# Shaping a minibinder against a grass glutathione S-transferase

The target was a glutathione S-transferase from the PACMAD clade.

Target sequence: MLNLGISESLVIAEYVDEAFDGPPLLPTNHYDRAMARFWVHFVENKCMKPFWLSHWIDGEEQNGLVKEMEENLVLLEEQLKGKRFFGGDTIGYLDIAASVFAPWLSVLEEVTGVSLVTQDKYPALRRWTEEYTSNEAVKQCLPDRDQLVAYFTANKDMYKMAAKAMLKAETVIQYKNTYG

Starting binder: MSFEEAYEKYQKLFFEQLDKIAKSPSKDPAFKMFELFEIMNAFRILFTAIALYEFAKKKSGKLSKKEEEKLEKILEEAFKILEEALDKLEKFL

All structures and outcomes here were computed, and none was checked by experiment.

## Aromatic contacts on the binder's helices

Round 1 introduced F14N+F15Q into the starting binder, the first template, and was predicted to destabilize the complex severely. These helix 1 phenylalanines had covered target P143 and L148, with F14 also reaching target W104. The variant could not be placed reliably, probably because small amides replace little of the nonpolar surface that such rings bury.

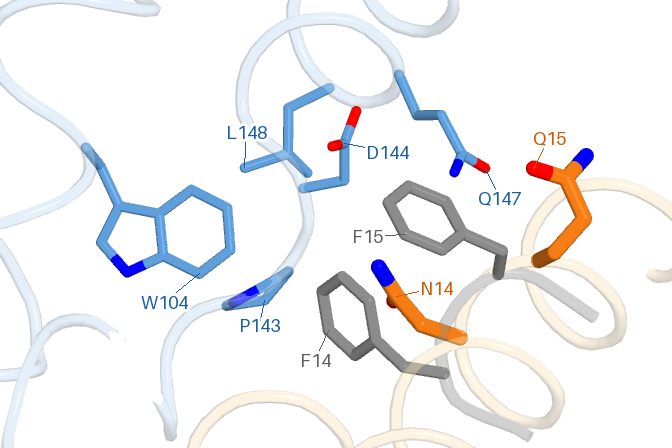
F14N+F15Q laid onto the earlier pose near target W104, P143 and L148, with old side chains gray, new ones orange and target residues blue. Here and below, any dashes link polar atoms that lie close in one sampled model; a bond that most other predictions lack is treated as absent in the text.

Round 2, I21S+F34D, left predicted affinity about the same, and the template stayed. Binder S21 gave up the contact with target Y159, while D34 in helix 2 still met target M166 and added M1. Neither original side chain appeared essential in this pose.

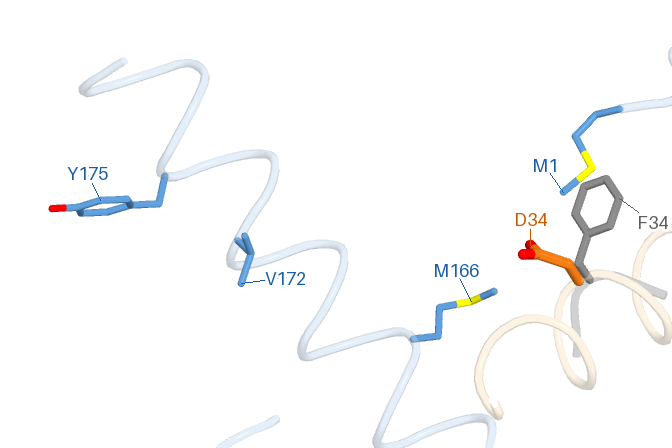
F34D beside target M1 and M166.

With F15P+F55W, round 3 was less likely to bind, by the model. Binder P15 retained only target Q147, and proline can also distort a helix. Binder W55 left target I91, I96 and A137 for V16, F20 and P23. Either substitution could have been responsible.

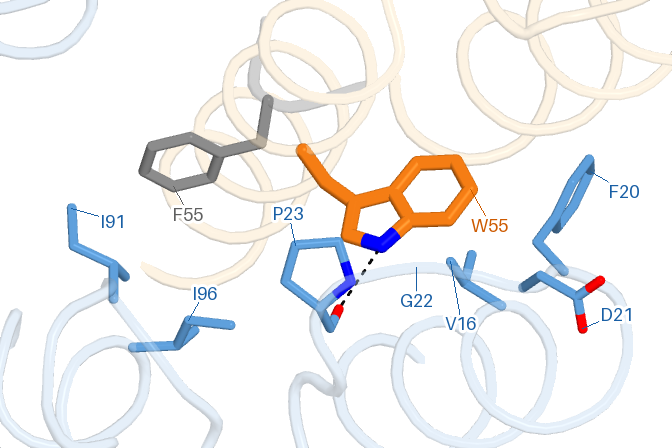
F55W among target V16, F20, P23, I91 and I96.

A30R+A56N, in round 4, had little predicted effect on stability and was not kept. Binder R30 lay against target A165 and M166 as alanine had, suggesting room for a long side chain. The binder settled differently, with N56 meeting target P23 instead of F20.

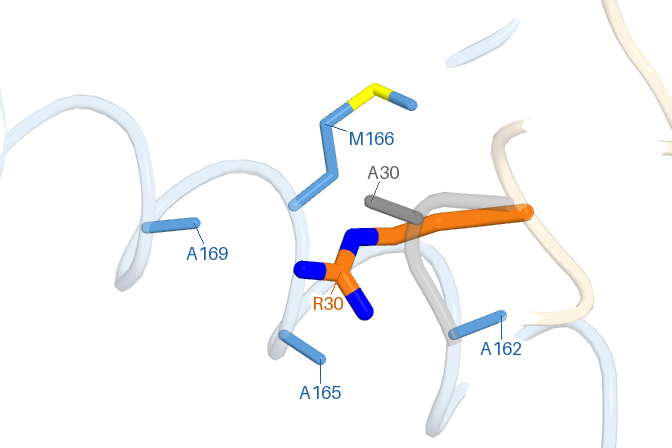
A30R near target A165 and M166, with the old binder laid onto the new pose.

## The target's P143 loop and W52 surface

Round 5 brought Q11N+L46V, which was expected to enhance affinity and became the template. Binder N11 kept a hydrogen bond to the backbone of target D144 but lost glutamine's contacts with L142 and P143. Binder position 46 had no lasting partner before or after. Although binder F3 gained target C141, the contacts did not clearly explain the improvement.

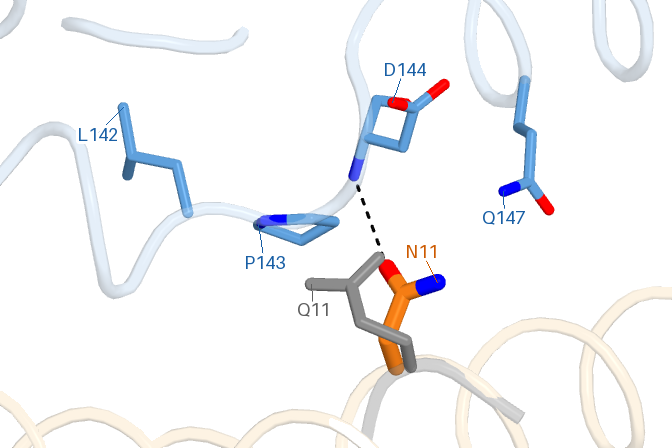
Q11N beside target L142, P143 and D144.

In round 6, L18M+F37I was about as likely to bind as the template, by the model, and was set aside. Binder M18 kept its hold on target Y151 and added L148 and F152. The smaller binder I37 retained target W52 but lost M48, K49 and M166. Gains and losses may have balanced as the binder moved.

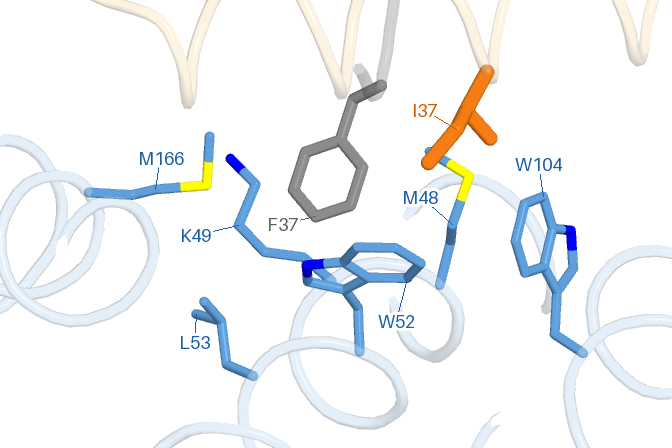
F37I among target M48, K49, W52 and M166.

Round 7, A30N+M40N, was predicted to destabilize the complex. Binder N30 preserved the contacts with target A165 and M166. Binder M40 had rested against target W52 and W104, whereas N40 only grazed its neighbors. Methionine suits aromatic faces better than a short amide does, making M40N the likelier cause.

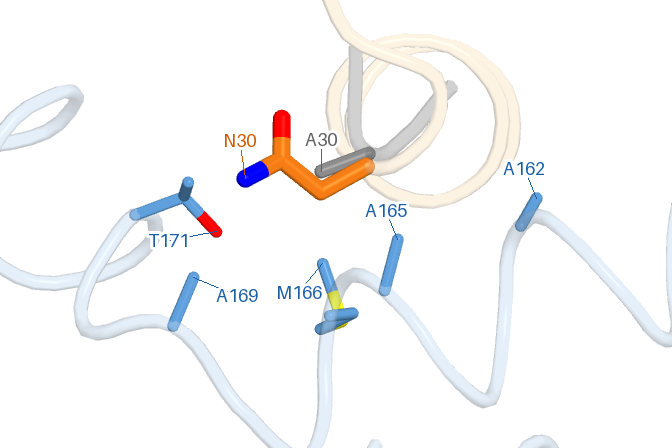
A30N near target A165 and M166.

L18I+L71A was expected to reduce affinity in round 8. Binder I18 still touched target Y151, but its backbone hydrogen bond disappeared as the binder repositioned. Isoleucine branches close to the backbone and may have fitted less well than leucine or methionine. In helix 3, binder A71 still reached target F20, though with less surface to offer.

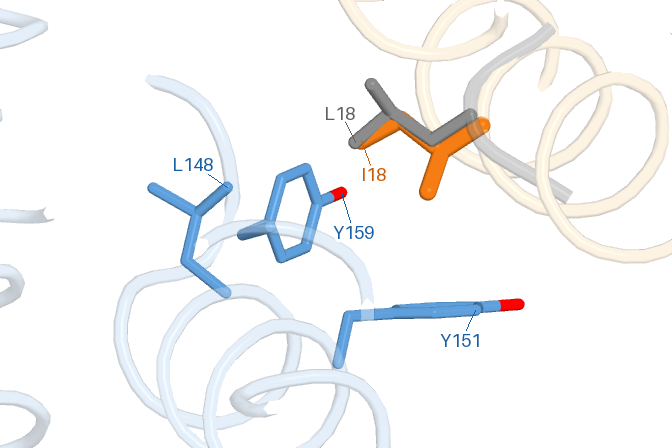
L18I beside target L148, Y151 and Y159.

Round 9 tested Y7L+K70R, with no appreciable change in predicted affinity or any new template. Binder L7 lost tyrosine's hydrogen bond to the backbone of target L142 and only skimmed Q140 and C141. Binder R70 remained peripheral, near target Y15. A new hydrogen bond from binder E54 to target Q140 may have compensated.

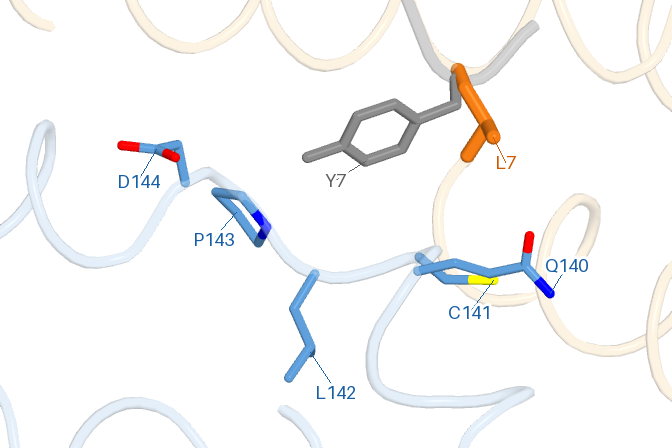
Y7L alongside target Q140, C141 and L142.

## Side chains facing target Y151, P143 and C141

L18E+I45W made round 10 far less likely to bind, by the model, and no dependable arrangement emerged. Binder L18 had lain against target Y151, and binder I45 against target E8. A charge in a nonpolar contact or a bulky ring in a confined space could each have explained the result.

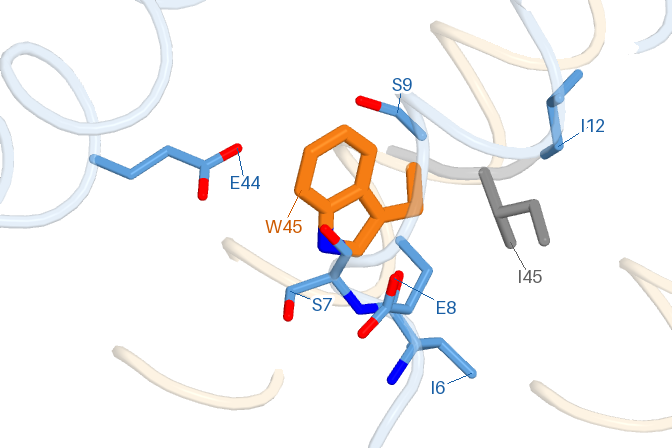
I45W near target I6, E8, S9 and I12.

Round 11, N11Q+E67Q, was predicted to leave stability roughly unchanged, so the template stood. Binder Q11 kept the bond to target D144 and regained P143, while Q67 still met target F20. Either amide seemed acceptable at position 11, which cautioned against crediting round 5 to Q11N alone.

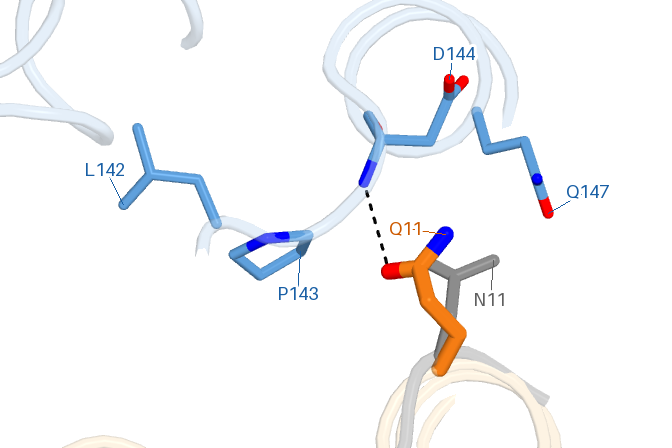
N11Q beside target P143, D144 and Q147.

A large drop in affinity was expected from F15D+F47L in round 12. Binder D15 lost target P143 and L148 and scarcely reached Q147. Binder L47 kept target C141 but lost I96, S99 and L142. Removing both rings probably left these largely nonpolar patches poorly covered.

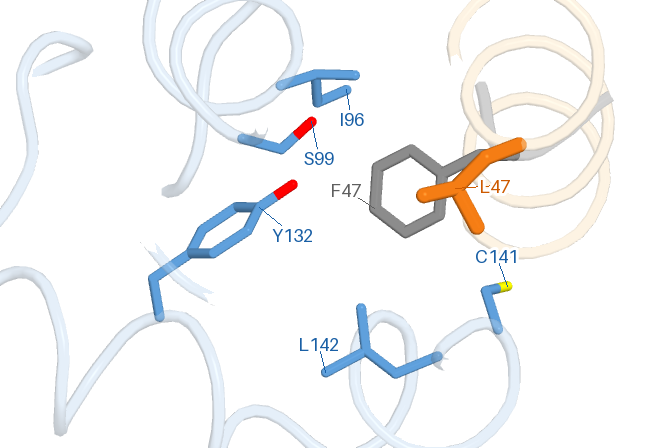
F47L among target I96, S99, C141 and L142.

Round 13 combined Y10E+I21V and was predicted to destabilize the complex. The binder moved, its E10 lost tyrosine's contact with target P143, and its V21 only brushed target Y159. Since serine at position 21 had been tolerated in round 2, losing the ring against proline was the more plausible cause.

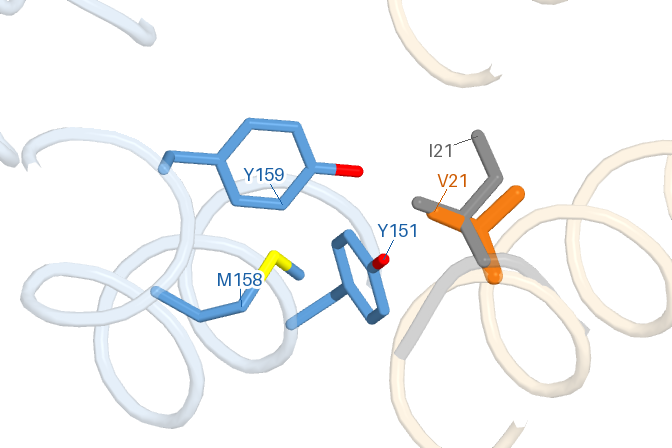
I21V near target Y151, M158 and Y159.

## Helix 2 and the target's P23 loop

Round 14, L52K+E54F, was more likely to bind, by the model, and became the template. Binder L52 had nestled against target I12, A13, V16 and L25. K52 kept L25 and formed hydrogen bonds to the backbone of target P23 and I91, a role suited to lysine's long chain and terminal amine. Binder F54 lost the contact with target A137 and found no regular partner. The binder also reseated, bringing its Y10 against target L142 and its L18 against target F152. The lysine bonds offered a plausible explanation, but neither substitution was tested alone.

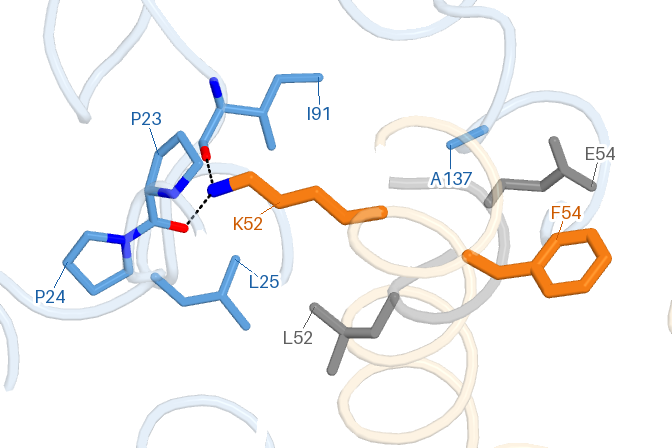
L52K+E54F near target P23, L25, I91 and A137, with the old binder laid onto the new pose.

## The binder's first two helices

For round 15, A22G+F43K was expected to reduce affinity sharply. Binder G22 lacked the methyl group that had touched target Y151, and glycine tends to weaken helices. Binder F43 had only skimmed target S9, whereas K43 met target P143. The binder moved, and its Y10 lost target L142 and P143.

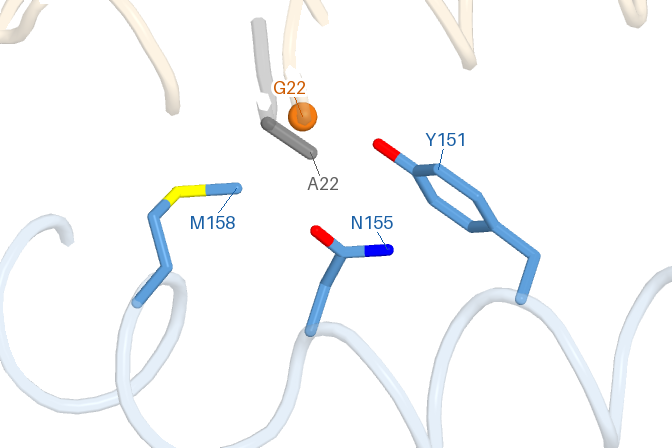
A22G near target Y151, N155 and M158.

F43K+A56L, in round 16, was predicted to destabilize the complex greatly. Binder K43 had no consistent partner, while L56 gained target P23, and the binder again repositioned. The two F43K results implicated that substitution without isolating it. Given its faint target contact, F43 may have supported the binder's own fold.

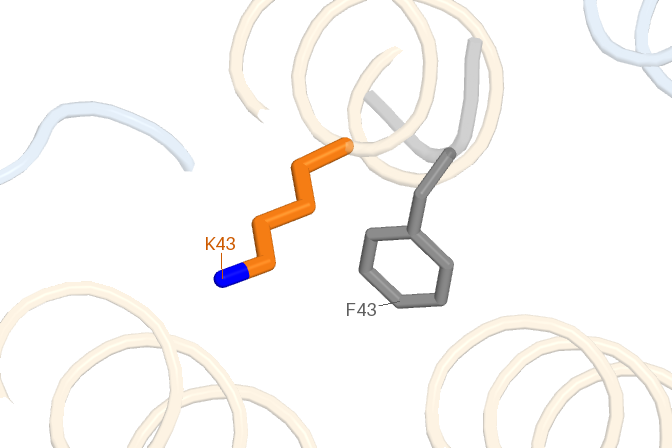
F43K, with no target residue close enough to be drawn.

Round 17 tried F15M+F47I and was less likely to bind, by the model. Binder M15 retained target Q147 but lost P143 and L148. Binder I47 still touched target C141, by then F47's only partner. This pointed toward position 15, where even a nonpolar replacement failed to reproduce the ring's contacts.

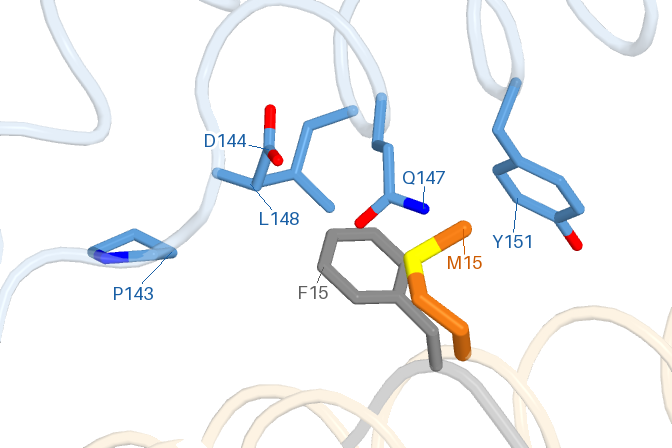
F15M beside target P143, Q147 and L148.

## The assembled interface

The best design was the round 14 template, carrying Q11N+L46V+L52K+E54F. It had a confidently modelled interface and was expected to bind far better than the starting binder.

Final binder: MSFEEAYEKYNKLFFEQLDKIAKSPSKDPAFKMFELFEIMNAFRIVFTAIAKYFFAKKKSGKLSKKEEEKLEKILEEAFKILEEALDKLEKFL

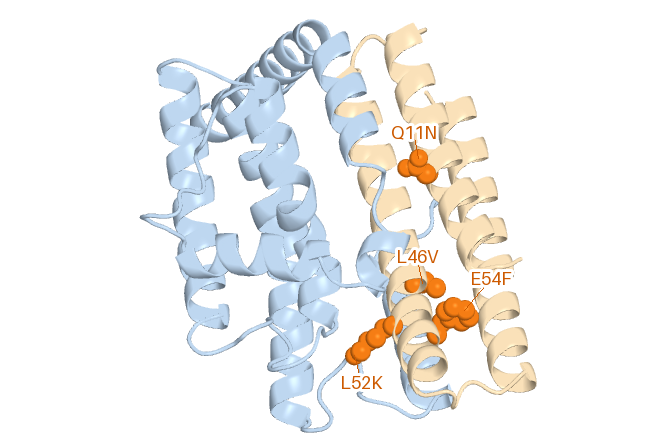
The final complex, with the target pale blue, the binder pale orange and side chains that differ from the start as orange spheres.

## What this target wants

The predictions favored aromatic binder residues at positions 10, 14 and 15, covering target P143 and nearby W104 and L148. Every variant lacking F15 fared worse, although each carried a second substitution. Binder position 18 suited leucine or methionine against target Y151, and position 11 accepted either amide for bonding to the backbone of target D144.

On helix 2, the favored design placed nonpolar M33, F34 and F37 around target W52, with F47 against target C141. Its K52 and Y53 supplied hydrogen bonds to the backbone of target P23, while helix 3 covered target F20.

The predictions argued against polar replacements at binder positions 10, 14, 15 and 40, and against charge at 18 or 43, with the caveat that all were tested in pairs. Sparse target contact, as at F43, did not guarantee that a residue was safe to change.